# Reading a minibinder interface, one mutation at a time

The target is a MarR family transcriptional regulator.

Target sequence: MSRPRLGYLLKHANLRLSELVGAALAPYGIDGREFAVLALLDSPVPMSQLDAARRLGIDRTTMVAMVDALERKDLVRRRPHPDDRRKNVVEPTERGHRTLGGARIAVDAAEEEFLSALSGGDAGLLRDVLERLVPPPAG

Starting minibinder: MSELEKKLKELFSKVADVSDVLITENAIVITARKGGELYQITIQPSEESQEIQGKPVKIKNVGADPSKSVKEIAEDILNMSEEELEELRKKMFQ

Structure prediction before any mutation:
Amino acid sequence: MSRPRLGYLLKHANLRLSELVGAALAPYGIDGREFAVLALLDSPVPMSQLDAARRLGIDRTTMVAMVDALERKDLVRRRPHPDDRRKNVVEPTERGHRTLGGARIAVDAAEEEFLSALSGGDAGLLRDVLERLVPPPAG
Amino acid sequence: MSELEKKLKELFSKVADVSDVLITENAIVITARKGGELYQITIQPSEESQEIQGKPVKIKNVGADPSKSVKEIAEDILNMSEEELEELRKKMFQ
């Protein structure tokens, strides 16, 4: 009965959470990566594709493909940057805002389900210690 | 909001405080408040229905004819008899 290594525990906890989140997002026709991009773009400050890629830590080619997919779903649109007409910003459409609003509710419920095997005290402690181990999200 | 989404919102608003109806390729998603409870109901092509107990929101997955598109399911709902509609409303909120 050896104790699993920390990396094994974190990987498998994340795999289980990702499965629950994926199931929660399926009715909205988006996956977890698309949700993360859409949530990032929901900002009062205009955001370029390059800035979004930097904040999410993904390469530019992958970000272009993800934004293209979201645009095909009518969840985001591109428009010229207000301070530099040669740059484009990406922002949610009206449908993108509605999708994100509903998806956040579903993802919150999936996270509660993931934590449901823990006491409320243990769930709170888990959040606290994980926040101490990871850098804060950008923004 | 599409015309079909508006019609469904109007229909379901007769029995709940509906904040949104979103038709996607995969489901009709309804966000509503009834009796102090927040509901998120998905109606989708599936033979199974599920309820996921969670606070502060009640998540309900309501199955519909798996052979139909979501748009066809939405149109069928608009054409339901009063009896059929009452049975659907039970699945959504009870």

Every structure and every verdict on binding here comes from prediction, and none has been measured.

## Helix 1 and the fourth strand

The first mutant, L4E, ranks about the same as the starting design. Position 4 lies in the binder's first helix, and neither leucine nor glutamate keeps a steady contact with the target. That probably explains why a swap from hydrophobic to charged passes unnoticed. The starting design remains the parent sequence, the best design so far and the one on which the next mutation is made.

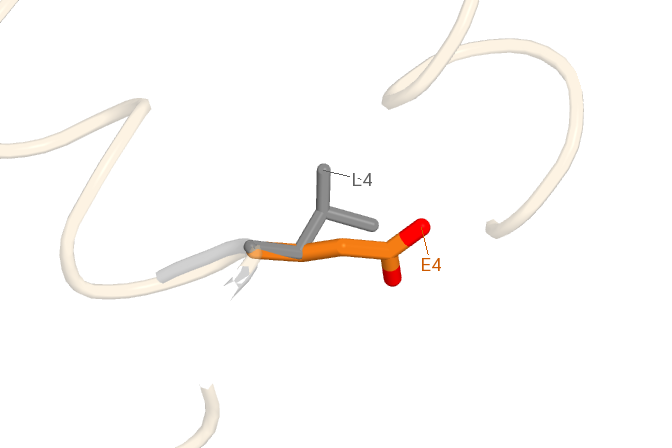
Binder mutation L4E, with the old side chain in gray and the new one in orange; target residues, blue in these close-ups, are too distant to appear here. In every panel, a dashed line is a polar contact in that particular model; some don't hold up in repeat predictions, and the text doesn't count them.

K14P, further along the same helix, brings a large predicted loss and is dropped. Neither residue has a lasting contact with the target, but the effects show up elsewhere: binder M1 and D20 stop packing against target R98, and binder E5 loses its salt bridge to target R95. Proline lacks the backbone NH that a helix needs for its hydrogen bonds, so it may distort the helix and shift the residues that do meet the target.

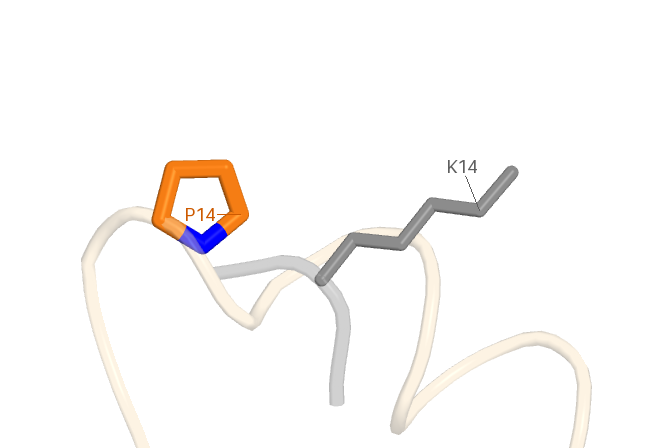
K14P, with the old binder laid onto the new pose and no target residue near enough to draw.

With N61Y, in the binder's fourth strand, the modelled interface improves. The asparagine has no regular partner on the target, whereas the tyrosine just brushes target A23, A24 and P27. An aromatic ring is a reasonable match for these small nonpolar side chains and may cover a little more of their surface, though such light contact is only a tentative explanation. N61Y joins the parent sequence.

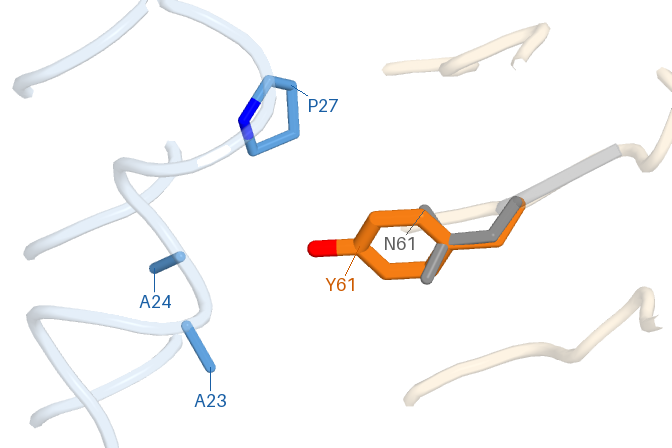
Binder mutation N61Y beside target A23, A24 and P27.

## Around target R95 and R98

Back in the first helix, E5N ranks far worse than the parent sequence and is discarded. The binder's glutamate forms salt bridges with target R95 and R98. Asparagine, shorter and uncharged, only grazes R98, and binder M1 also loses its packing against that arginine. Polarity alone appears to be a poor substitute for a negative charge that can reach both arginines.

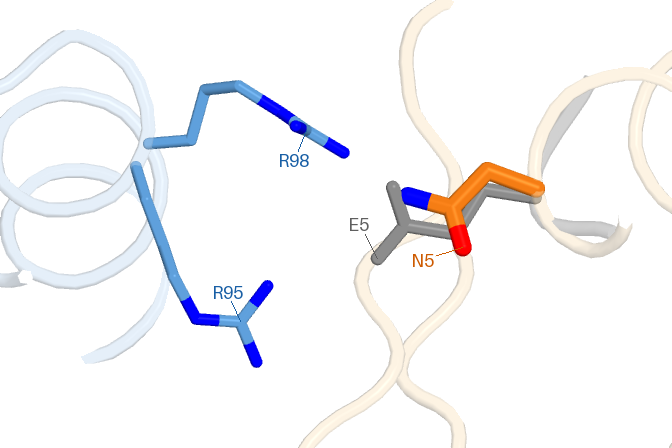
Binder mutation E5N with target R95 and R98.

Reversing the charge with E5K is also predicted to impair binding severely. The salt bridges give way to a positive lysine close to the positive target R98. Binder M1 again comes away from R98, and binder I59 loses its contact with target A109. Taken together, the two mutants suggest that the lost attraction is costly even without added repulsion. E5 stays.

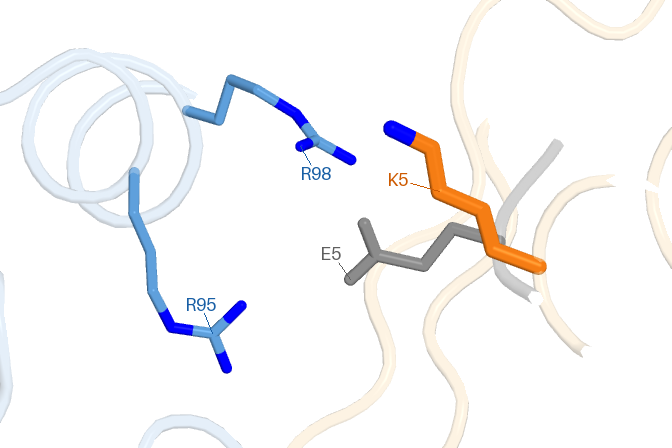
Binder mutation E5K shown against target R95 and R98.

## The first strand and the binder's loops

L22W, in the first strand, produces a large predicted loss. The binder's leucine nestles against target Y28, R95 and T99, but with tryptophan the binder can no longer be placed reliably on the target, so there are no new contacts to interpret. A plausible reading is that the bulky double ring does not fit the space that leucine occupies. The mutation is not kept.

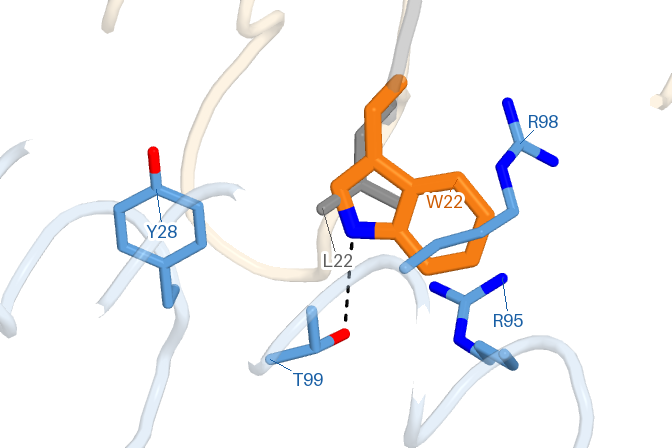
Binder mutation L22W among target Y28, R95, R98 and T99.

N26R leaves the ranking essentially unchanged. In this binder loop, asparagine donates a hydrogen bond to the backbone of target A26 and rests against target P27. Arginine keeps the proline contact and gives up the hydrogen bond, which suggests that this bond is dispensable. With no gain on offer, the parent sequence retains N26.

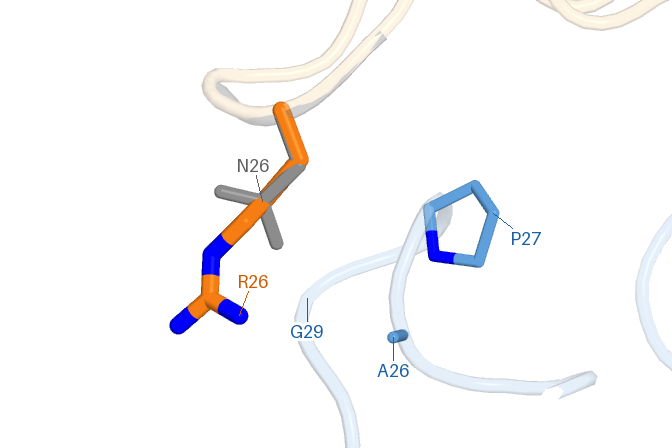
Binder mutation N26R next to target A26, P27 and G29.

At the binder's N-terminus, M1E yields neither a predicted gain nor a loss, and is left behind. Methionine lies against target R98, while glutamate makes only glancing contact with target E94 and R98. Binder T24 also loses its packing with target Y28. Another acid near an arginine might look attractive, but no salt bridge forms, perhaps because the chain end is mobile or because E94 offsets the attraction.

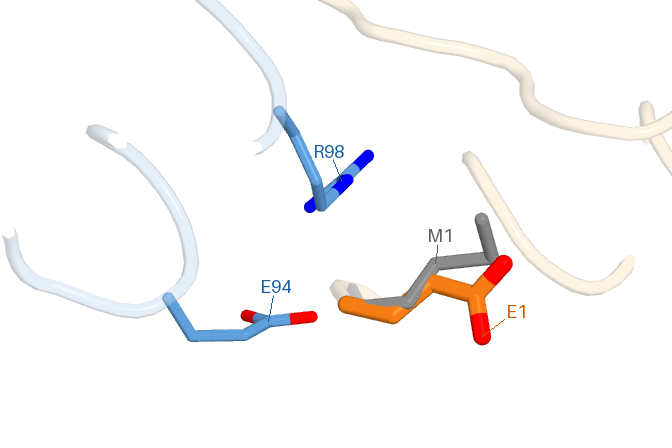
Binder mutation M1E near target E94 and R98.

The loop mutant S49Y ranks level with the parent sequence. Neither the binder's small serine nor the much larger tyrosine holds a contact with the target. The added ring seems to have no target surface to cover, and S49 is retained.

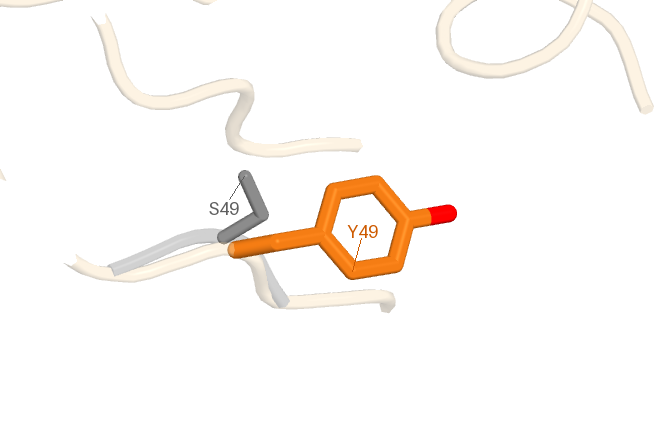
Binder mutation S49Y, with no target residue within drawing range.

With T24I, in the first strand, the modelled interface deteriorates sharply. Binder T24 hydrogen-bonds to the backbone of target P27 and sits against target Y28; for the isoleucine mutant, the prediction settles on no trustworthy arrangement of the two proteins. Both side chains branch close to the backbone, but isoleucine is larger and has no hydroxyl. The lost hydrogen bond, the extra bulk or both could be responsible, and this mutant cannot separate them. Threonine stays.

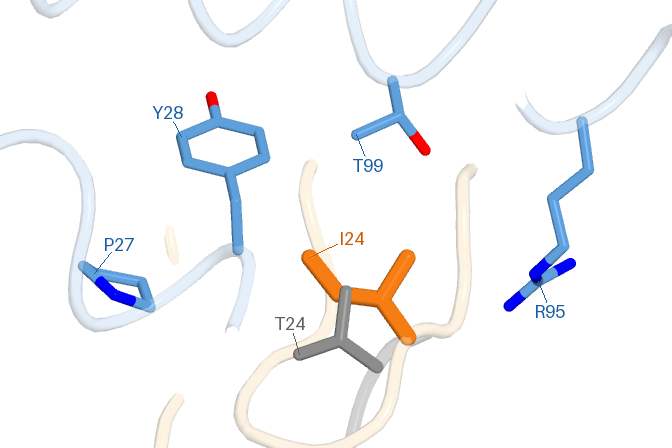
Binder mutation T24I with target P27, Y28, R95 and T99.

L22V makes no appreciable difference to the ranking and is not carried forward. Valine still reaches target Y28 but lacks leucine's contacts with target R95 and T99, while binder V29 picks up a contact with target P27. Set beside L22W, this suggests that position 22 tolerates a smaller aliphatic side chain much more readily than a large aromatic one.

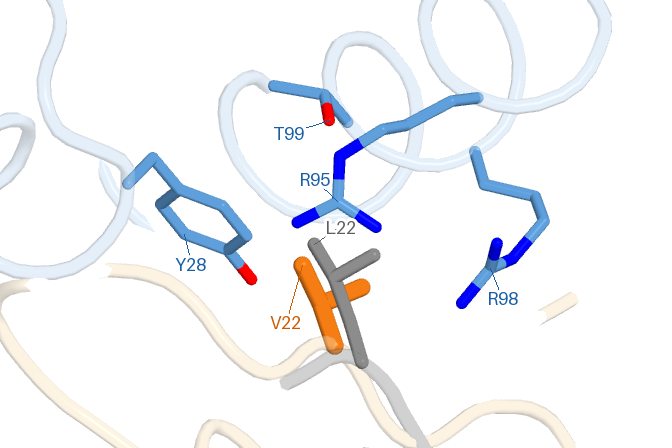
Binder mutation L22V among target Y28, R95, R98 and T99.

One residue along the strand, I23D ranks worse, so the parent sequence keeps its isoleucine. Both versions of the binder make the same backbone hydrogen bond to target R95, and the contacts therefore do not explain the loss. One possibility lies in the binder's own fold, since isoleucine favors a β-strand and aspartate generally does not. The acid also gains no salt bridge from being near the arginine.

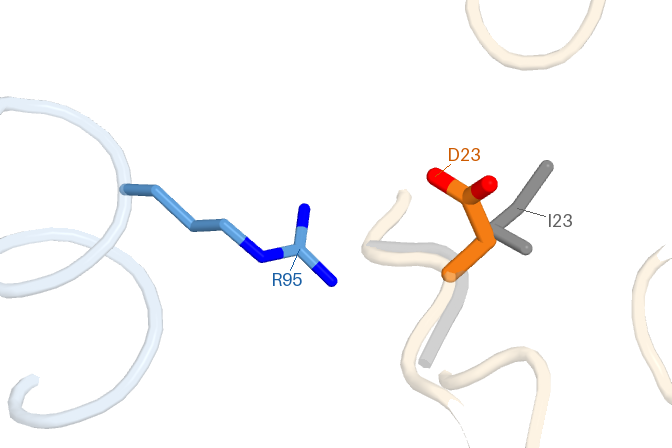
Binder mutation I23D beside target R95.

## The strands facing target Y28 and I105

Q40V, in the third strand, comes out about even with the parent sequence. The binder's glutamine hydrogen-bonds to target Y28 and to the backbone of target G102, and leans on target I105. Valine keeps only the I105 contact, but binder V29 now meets target P27 and binder L38 meets I105. The added nonpolar packing may make up for the missing hydrogen bonds. The mutation is not adopted.

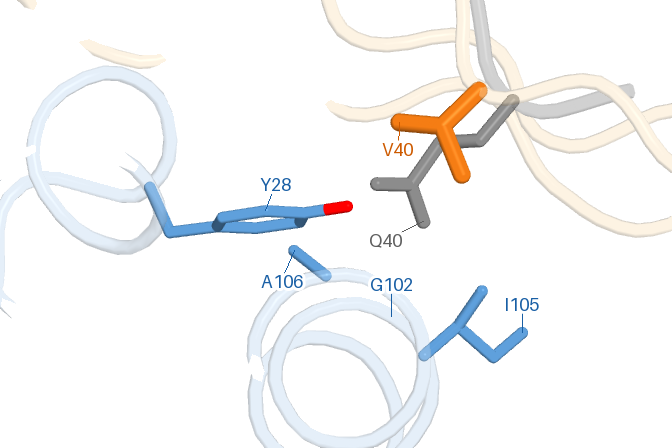
Binder mutation Q40V with target Y28, G102, I105 and A106.

In the second strand, V29F is predicted to impair binding and is set aside. Valine contacts target Y28, and phenylalanine extends that to target P27. However, binder A27 and T42 both lose their hold on P27, and binder I59 moves from target A109 to I105. The ring appears to win its new contact by displacing its neighbors, so a local gain can come at the expense of the wider fit.

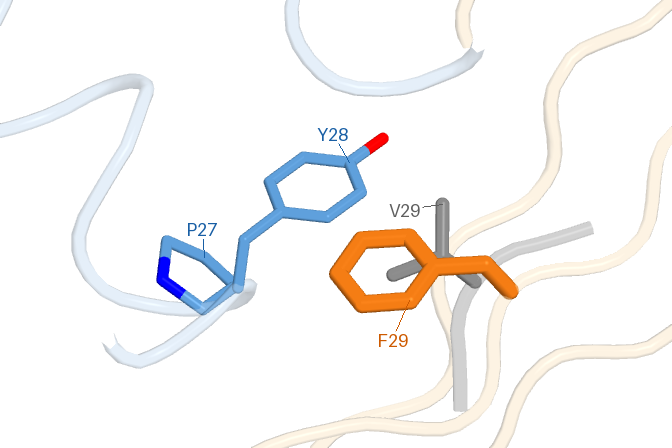
Binder mutation V29F facing target P27 and Y28.

Q40N delivers a predicted gain. Asparagine has the same amide group as glutamine on a side chain one carbon shorter. It preserves the hydrogen bond to target Y28 and the packing with target I105, and lets go of the target G102 backbone. A shorter residue may sit more comfortably here, with asparagine outranking valine because it still bonds to Y28, although the contacts alone do not establish this. The parent sequence now carries Q40N/N61Y.

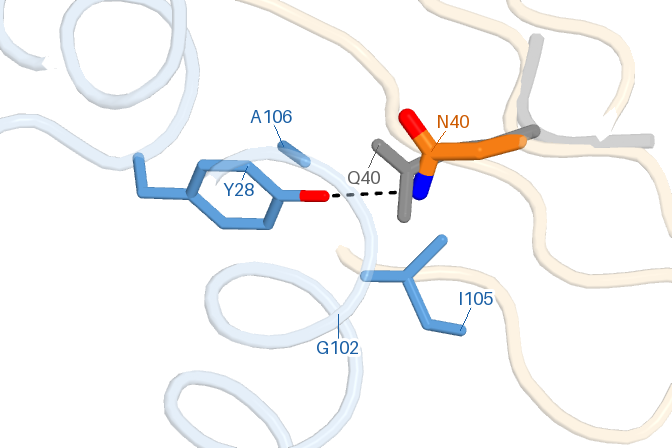
Binder mutation Q40N with target Y28, G102, I105 and A106.

## The loop between the third and fourth strands

K55H ranks better than the updated parent sequence. The binder's lysine only skims target E112, whereas histidine lies against both A109 and E112 of the target and forms a hydrogen bond to the A109 backbone. Lysine near glutamate looks ideal by charge, but a compact ring that can both pack and hydrogen-bond seems to suit this stretch of helix better than a long, flexible chain. K55H is carried forward.

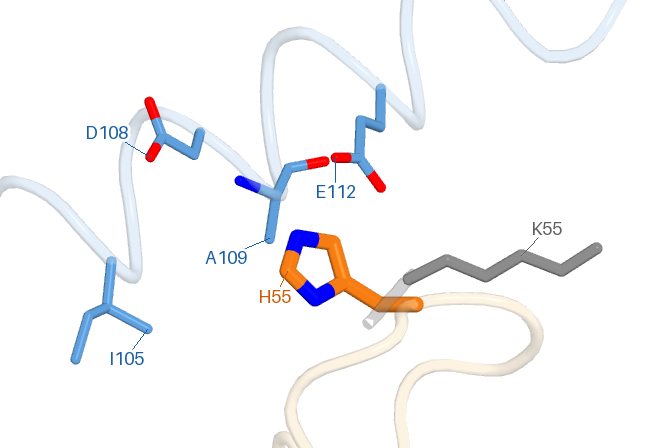
Binder mutation K55H alongside target I105, D108, A109 and E112.

For Q50Y, in the same loop, the ranking holds steady. Neither glutamine nor tyrosine engages the target in a sustained way. Binder I59 loses its contact with target A109, with no evident overall cost. As at position 49, the ring apparently finds no partner, and the mutation is not kept.

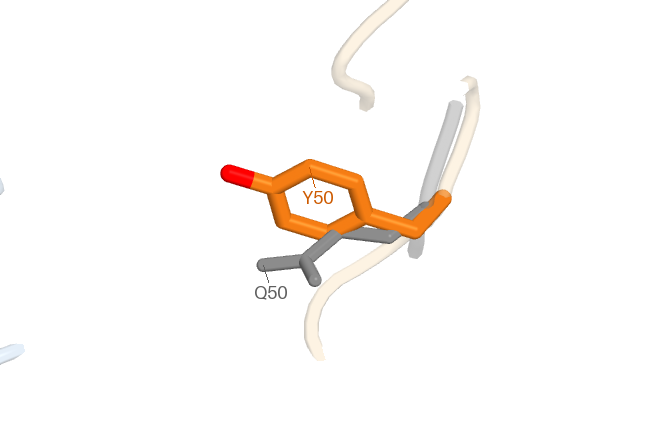
Binder mutation Q50Y, with no target residue close enough to show.

## The interface as a whole

The best design overall is Q40N/K55H/N61Y. It ranks far better than the starting minibinder, and its interface is predicted with confidence.

Final sequence: MSELEKKLKELFSKVADVSDVLITENAIVITARKGGELYNITIQPSEESQEIQGHPVKIKYVGADPSKSVKEIAEDILNMSEEELEELRKKMFQ

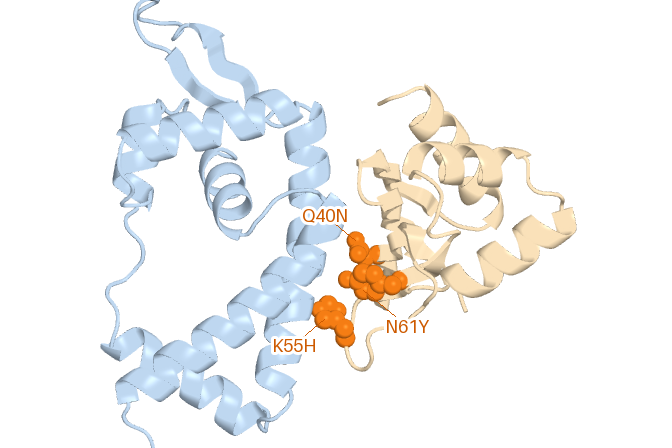
The final complex, with the target in pale blue, the binder in pale orange and the side chains changed by Q40N/K55H/N61Y as orange spheres.

The predictions favor a binder that meets target R95 and R98 with negative charge. Glutamate at binder position 5 bridges both, binder D20 adds a salt bridge to R98, and binder V21 and I23 supply backbone hydrogen bonds to the same arginines. Around target P27 and Y28, the preference is for modest size: leucine or valine at binder position 22, threonine with its hydroxyl at 24, and valine at 29.

The predicted gains come from a short amide at binder position 40 that bonds to target Y28, a histidine at 55 against target A109 and E112, and a tyrosine at 61 within reach of target A23, A24 and P27. Tyrosines at binder positions 49 and 50, which do not engage the target, offer no modelled benefit.

The changes to avoid, according to these predictions, are removing or reversing the charge at binder position 5, putting large aromatic rings at 22 or 29, and trading the threonine at 24 for a bulkier nonpolar residue. They also disfavor residues likely to unsettle the binder's own structure, such as proline in the first helix or aspartate at position 23.